# Building a Minibinder Against a Bacterial Helix-Turn-Helix Domain

The target is a helix-turn-helix domain-containing protein from Bacteria, a family whose members often bind DNA. The binder is a minibinder of 84 residues, folded as three helices.

Target sequence: MPDPYRIPPPEHVDDAFAAVVALRRLADRLERATVARALADGWTWERIAQALGVSRQAAHKRHARHTPPFRSRRPS

Starting binder sequence: MSEEDAELAEELMSALERLFLSGVISAEGLDEIMSLVAGMLTEEARLVADEEERRSAEELREEIERSYREFMRRADEAERRARQ

Predicted structure:
Amino acid sequence: MPDPYRIPPPEHVDDAFAAVVALRRLADRLERATVARALADGWTWERIAQALGVSRQAAHKRHARHTPPFRSRRPS
Amino acid sequence: MSEEDAELAEELMSALERLFLSGVISAEGLDEIMSLVAGMLTEEARLVADEEERRSAEELREEIERSYREFMRRADEAERRARQ
Repeated sequence: MPDPYRIPPPEHVDDAFAAVVALRRLADRLERATVARALADGWTWERIAQALGVSRQAAHKRHARHTPPFRSRRPS
Repeated sequence: MSEEDAELAEELMSALERLFLSGVISAEGLDEIMSLVAGMLTEEARLVADEEERRSAEELREEIERSYREFMRRADEAERRARQ
């Protein structure tokens, strides 16, 4: 069991997680704006995914919230 | 500024301020984080086409920068008083 003087107080860990969550929300805002601009400039989902370092499916799932191309396809 | 954006600014700044006061983040580290945050919101405002979204990003950046400057002003005053 760690010595209390050798571990950060609990509020430091909570504060660090709060900072991480807030910074992720800011990064998500920028990513969303960047993806929207790239689409307007004629980028494909493949090119966007490469720039983001994720799969094409992950990029589309993350940013195609209103389900345009993939959700409009009918299964048969 | 939306309620959601105001909550984001408050949550970010409160967490960073406590991390700074506790010594987890240095003053240089805090300044670097604040520069990055301001840059991210500036770039968002440049990229968005919608005027309301652009203004929202600008207002959020302004509020975060204002909060940072006020925090550092109070921290400097507290340090001066402690040296007396």

The site lies in helices of the target, from H12 to R37. Much of it is small or greasy: A18, A19, A22, L23, L26, L30 and A33. Charge surrounds that surface, with D15 toward one end and the arginines R25, R29 and R37 further along.

The starting binder covers it mainly with helices 1 and 2. Its leucines L8, L12, L19, L41 and L47 meet the nonpolar surface and its neighbors, while D5, E11 and E44 pair with arginines and R18 pairs with D15. Every gain, loss and neutral result below is a computed estimate, not a laboratory measurement. Each variant is compared with the best design so far, and its substitutions are kept only if it takes that place.

## The R25 and R29 edge

The first variant combines E11A in helix 1 with L60F in helix 3. It is predicted to be harmful, scoring below the starting design. E11 forms a salt bridge with the target's R25, whereas A11 only grazes A22. F60 does the opposite, turning L60's slight touch on L26 and R29 into real packing. The added aromatic contact does not make up the difference, perhaps because alanine leaves R25's charge unanswered.

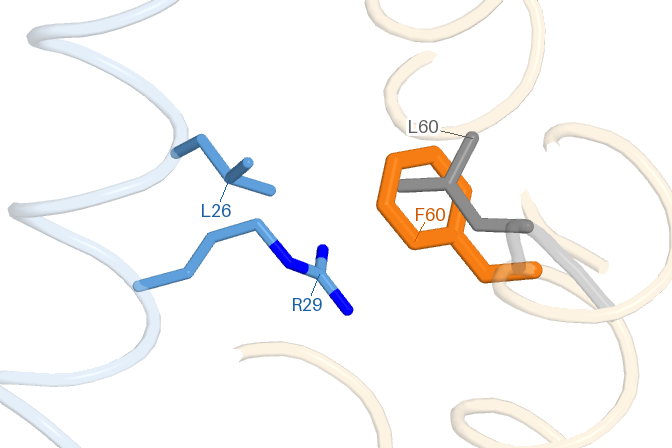
Close-up of L60F, with the old side chain in gray, the new one in orange and the target's L26 and R29 in blue. These views use one predicted model apiece and draw its polar contacts as dashes; some don't hold up in repeat predictions, and the text doesn't count them.

## Helix 2 beside A33 and R37

The next variant carries L47K, near the end of helix 2, and A57R in helix 3. It scores far below the best design so far. L47 rests against the target's A33, T34 and R37, while A57 makes only a slight contact with R29. The variant has no dependable predicted placement, so its new contacts cannot be read. Both substitutions bring positive charge near a target arginine, and repulsion may contribute.

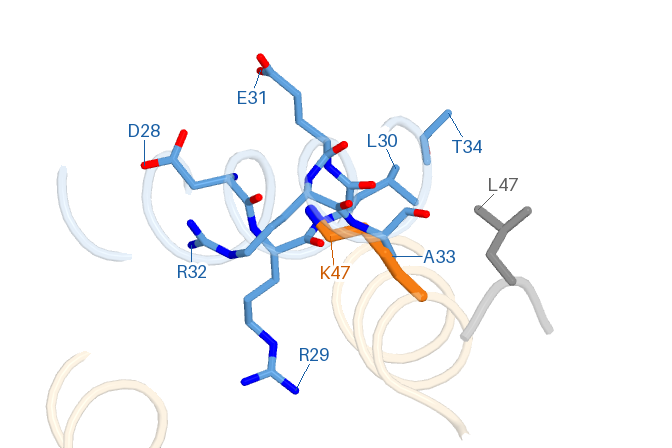
Close-up of L47K, the variant laid onto the earlier design's pose, with target residues D28 to T34 drawn.

## L8 and the A22 to L26 surface

Two substitutions in helix 1 come next, L8E and E11I. Together they are predicted to be harmful. L8 packs against the target's A22, R25 and L26, but E8 keeps only R25. I11 loses the salt bridge to R25 and just brushes A18, although the binder's I33 gains a contact with L23. The pair swaps a greasy residue for an acid and an acid for a greasy one, which probably suits neither spot.

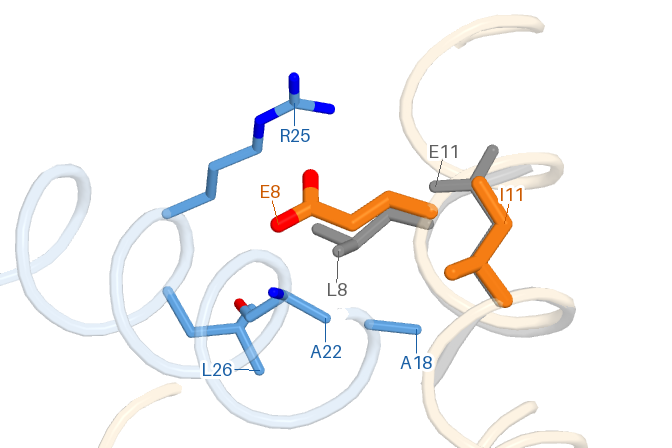
Close-up of L8E/E11I, the old binder laid onto the new pose, with the target's A18, A22, R25 and L26.

A gentler change at the same position, L8I, arrives with E43M and L47A in helix 2. This variant also scores below the best design so far. I8 keeps R25 and L26 but loses A22. M43 still packs on L30, as E43 did, while A47 holds A33 and gives up T34 and R37. The likeliest cost is lost nonpolar contact, though the three substitutions cannot be separated.

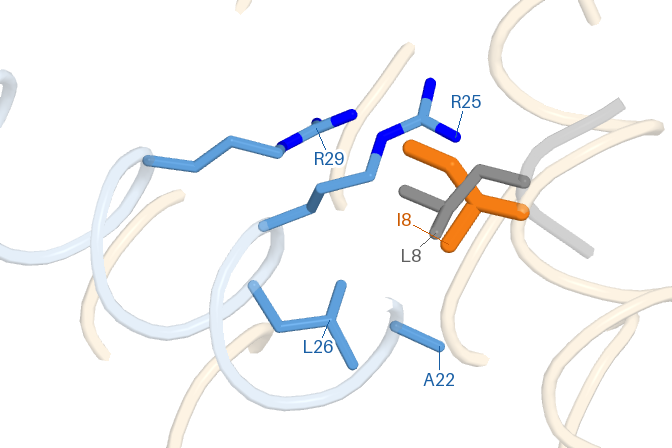
Close-up of L8I, with the target's A22, R25, L26 and R29.

## Helix 2 from R29 to R37

Another variant joins L16I in helix 1 to E44G and L47R in helix 2. Its score falls far below that of the best design so far. L16 barely reaches the target's A19, but E44 packs on R29 and forms a salt bridge with it, and L47 covers A33, T34 and R37. No trustworthy arrangement emerges for the variant. Glycine has no side chain to answer R29, which may be part of the problem.

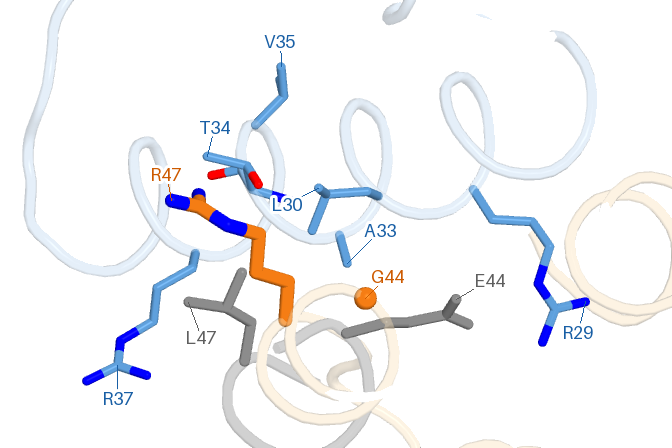
Close-up of L47R/E44G, the variant laid onto the earlier design's pose, with the target's R29, L30, A33, T34, V35 and R37.

R18A, in helix 1, is then paired with L47D. The combination is predicted to be strongly harmful. R18 forms a salt bridge with the target's D15, which alanine cannot do. At 47, aspartate could in principle attract R37, yet the modelled complex is no longer well defined. One reading is that the nonpolar contact of L47 matters more than a possible charge pair, but the loss of R18 clouds the test.

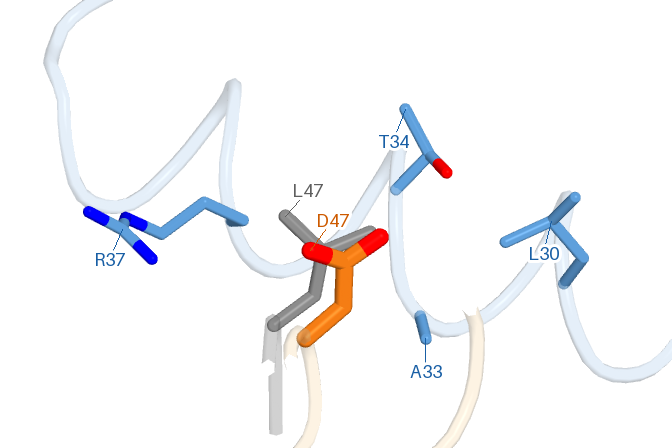
Close-up of L47D, the variant laid onto the earlier design's pose, with the target's L30, A33, T34 and R37.

Three substitutions follow together: L12F in helix 1, V24I in the loop after it, and L47T. This variant scores far below the best design so far. L12 packs on the target's A22 and L23, V24 on H12, and L47 on A33, T34 and R37. The prediction does not settle on where the altered binder sits. Threonine is smaller and more polar than leucine, so weaker nonpolar packing at 47 is plausible, but the other two changes may matter as much.

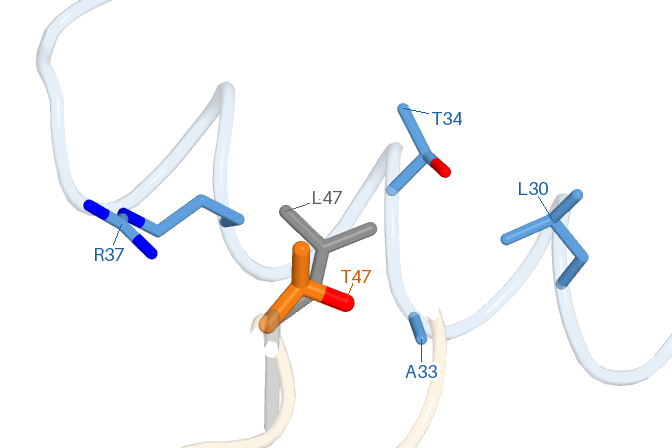
Close-up of L47T, the variant laid onto the earlier design's pose, with the target's L30, A33, T34 and R37.

## The H12 and D15 end

L19Y, near the end of helix 1, is tried with V48L in the loop after helix 2. The pair is predicted to be strongly harmful. L19 packs beside the target's D15 and A16, while V48 has only a faint contact with A33. With the variant's placement uncertain, its contacts offer no explanation. Tyrosine's greater bulk is one possible cause.

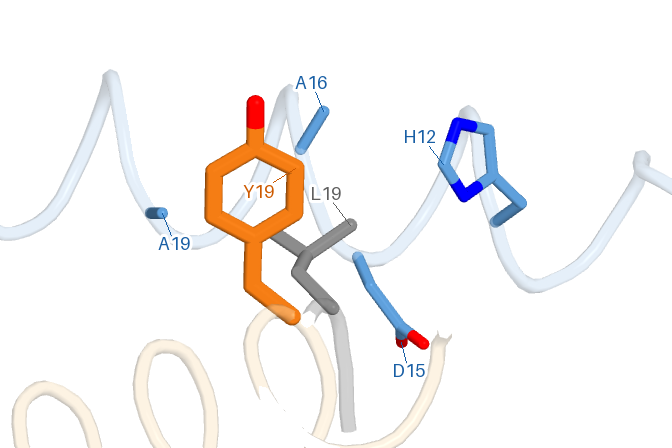
Close-up of L19Y, with the target's H12, D15, A16 and A19.

The next variant has V24A in the first loop and S35A in helix 2. It is predicted to be helpful, scores above the best design so far and replaces it, so both alanines are carried forward. A24 still packs on the target's H12, just as V24 did, and residue 35 has no steady target contact before or after. The contacts therefore do not explain the gain; they show only that the smaller side chain keeps its place beside H12.

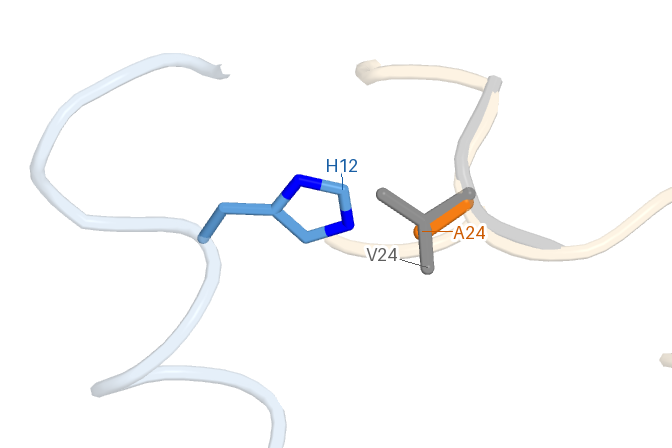
Close-up of V24A, with the target's H12.

From this new design, E4R and L19H are introduced in helix 1. The variant scores far below it. E4 lies just within reach of the target's R25, and L19 packs on D15 and A16. The model gives no firm position for the changed binder. Swapping an acid for a base near R25 is unfavorable on charge grounds, while histidine gives up some of leucine's nonpolar character at 19.

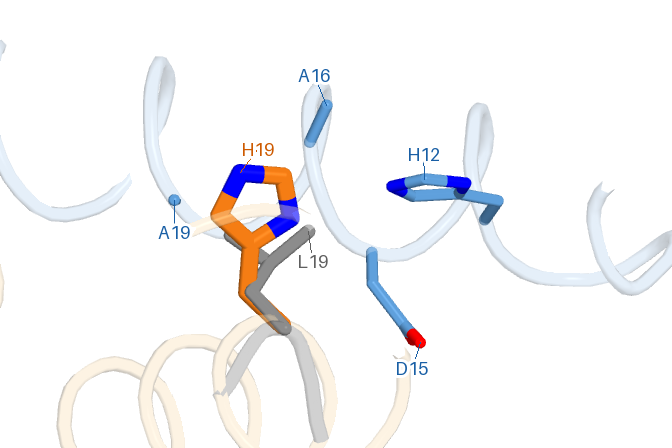
Close-up of L19H, the variant laid onto the earlier design's pose, with the target's H12, D15, A16 and A19.

## The L26 and L30 surface

E43L in helix 2 is combined with R61K in helix 3. The variant is predicted to be helpful, and both substitutions join the best design so far. Residue 43 packs on the target's L30 in either form, but leucine offers a nonpolar partner where glutamate offered a charged one, a likely source of the gain. R61K keeps its positive charge and has no steady target contact, so its share is unknown.

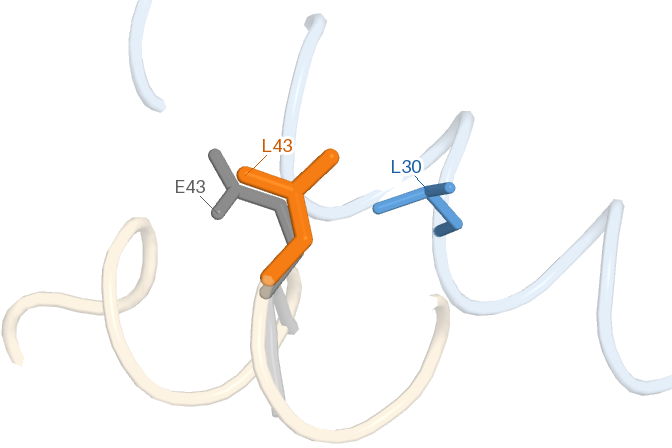
Close-up of E43L, with the target's L30.

L60F now returns, this time beside L12M in helix 1. The variant scores far below the best design so far. M12 holds on to the target's A22 but loses L23, and the binder's L8 loses L26. F60 again packs on R29, where L60 made only light contact. Its aromatic ring adds contact without a predicted benefit, perhaps because leucine's fit at 12 counts for more.

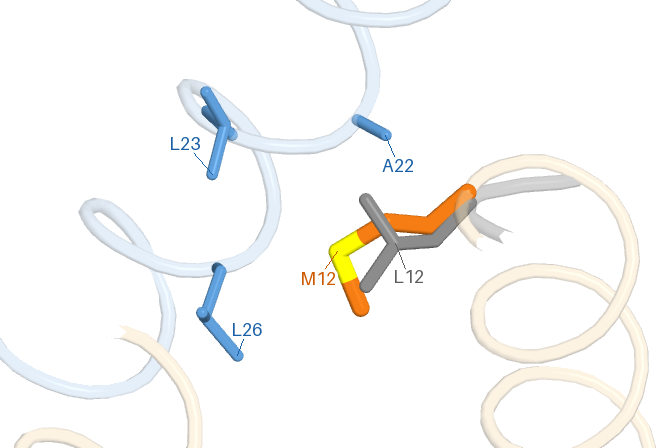
Close-up of L12M, with the target's A22, L23 and L26.

A24M, L41F and V48Y are then changed at once, covering both loops and helix 2. Together they are predicted to be strongly harmful. A24 sits on the target's H12, L41 on L26, and V48 lightly against A33. All three new side chains are larger, and the complex loses its clear predicted arrangement. Crowding is a reasonable suspicion, though no single position can be blamed.

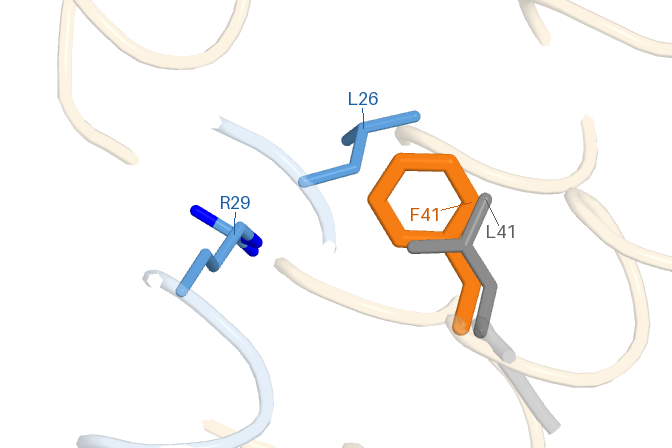
Close-up of L41F, with the target's L26 and R29.

## Helix 1 between R25 and D15

Helix 1 next receives E11D and A15P, with E65L in helix 3. This variant scores above the best design so far, and all three substitutions are carried forward. D11 preserves the salt bridge to the target's R25, in keeping with a need for negative charge there. P15 packs on D15 and A18, whereas A15 touched A18 and A19. Elsewhere, L12 gains L26 and L19 loses A16. Proline inside a helix is usually a risk, and these contacts do not show why it is tolerated. Residue 65 has no steady target contact.

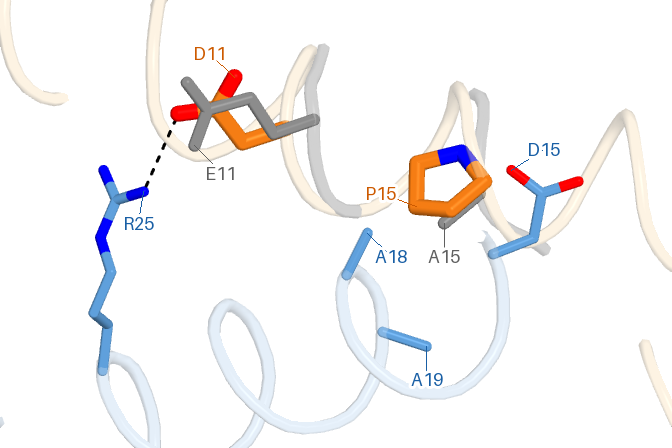
Close-up of A15P/E11D, with the target's D15, A18, A19 and R25.

## The acids facing R29

D5K in helix 1, E44N in helix 2 and L60A in helix 3 all alter residues beside the target's R29. The variant is predicted to be strongly harmful. D5 and E44 each form a salt bridge with R29, and L60 packs on it. The new version has no reliable modelled placement. Lysine would repel R29 and asparagine carries no charge, so lost electrostatic attraction is the natural inference.

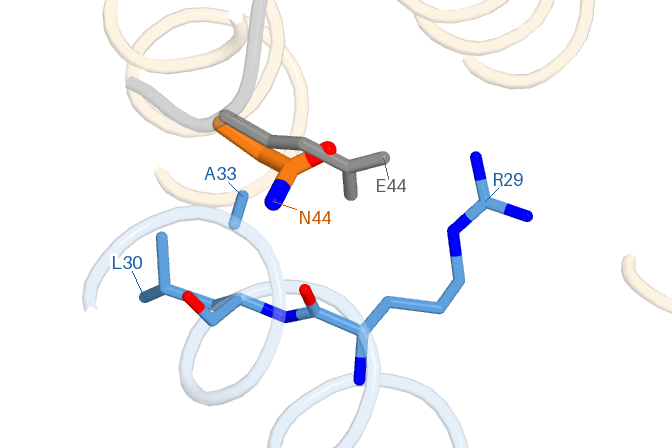
Close-up of E44N, the variant laid onto the earlier design's pose, with the target's R29, L30 and A33.

## Helix 1 around D15

P15V and L19I place two branched side chains in helix 1. The variant scores far below the best design so far. V15 actually adds the target's A19 to the D15 and A18 contacts of P15, but I19 keeps D15 and loses H12. Further along, L12 loses L23 and L26, and R18 no longer packs on D15. The damage thus extends beyond the altered positions, and the contacts do not say which substitution starts it.

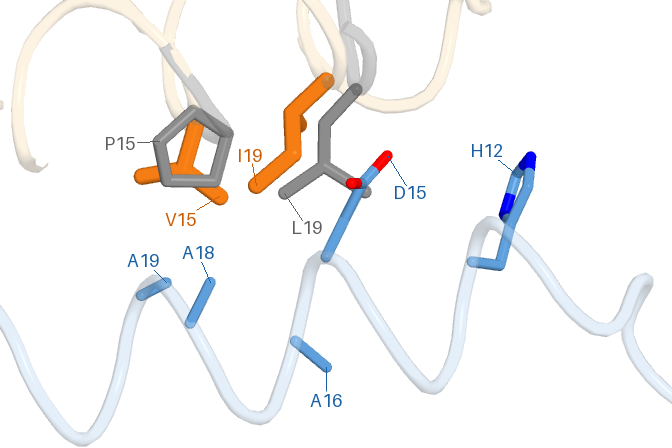
Close-up of P15V/L19I, with the target's H12, D15, A16, A18 and A19.

E10S in helix 1 comes with I25L in the first loop. This variant is predicted to be harmless, scoring about level with the best design so far, which stays in place. Neither position has a steady target contact before or after. That absence fits the neutral result.

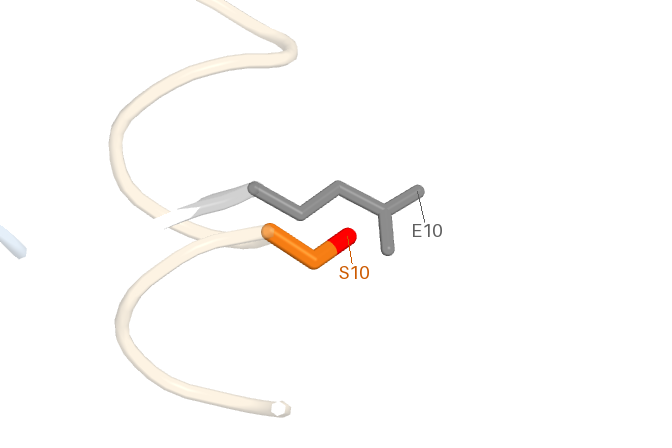
Close-up of E10S, where no target residue is close enough to be drawn.

## The complete interface

The overall best design carries V24A/S35A, E43L/R61K and E11D/A15P/E65L, and is predicted to score far above the start.

Final binder sequence: MSEEDAELAEDLMSPLERLFLSGAISAEGLDEIMALVAGMLTLEARLVADEEERRSAEELKEEILRSYREFMRRADEAERRARQ

Its modelled interface is confident. Besides the contacts already described, S22 hydrogen-bonds to the target's H12, and the backbone of L47 does the same with R37.

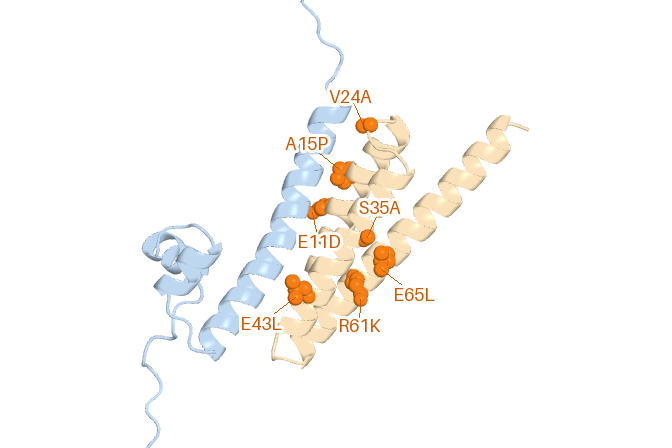
The whole final complex, target in pale blue and binder in pale orange, with side chains that differ from the start shown as orange spheres.

## What this target wants from a binder

The predictions favor acids facing the arginines: D5 and E44 toward R29, and D11 toward R25. At 11, both nonpolar replacements come in harmful variants, while the shorter acid comes in a helpful one. R18 suits D15, though its only test was shared with L47D.

Between the charges, the predictions favor leucine at 8, 12, 19, 41, 43 and 47. Position 47 has the broadest evidence: lysine, arginine, aspartate, threonine and alanine all appear in lower-scoring variants, though always with other changes. At 19, tyrosine, histidine and isoleucine fare badly under the same caveat. Beside H12, alanine at 24 is favored, while isoleucine and methionine appear only in harmful combinations.

The choices to avoid are positive charge near R25, R29 and R37, polar replacements for the central leucines, and extra bulk added merely to gain contact. L60F illustrates the last point, packing more fully in two variants that both score lower. P15 is worth keeping, but as an observation about this design rather than a general rule.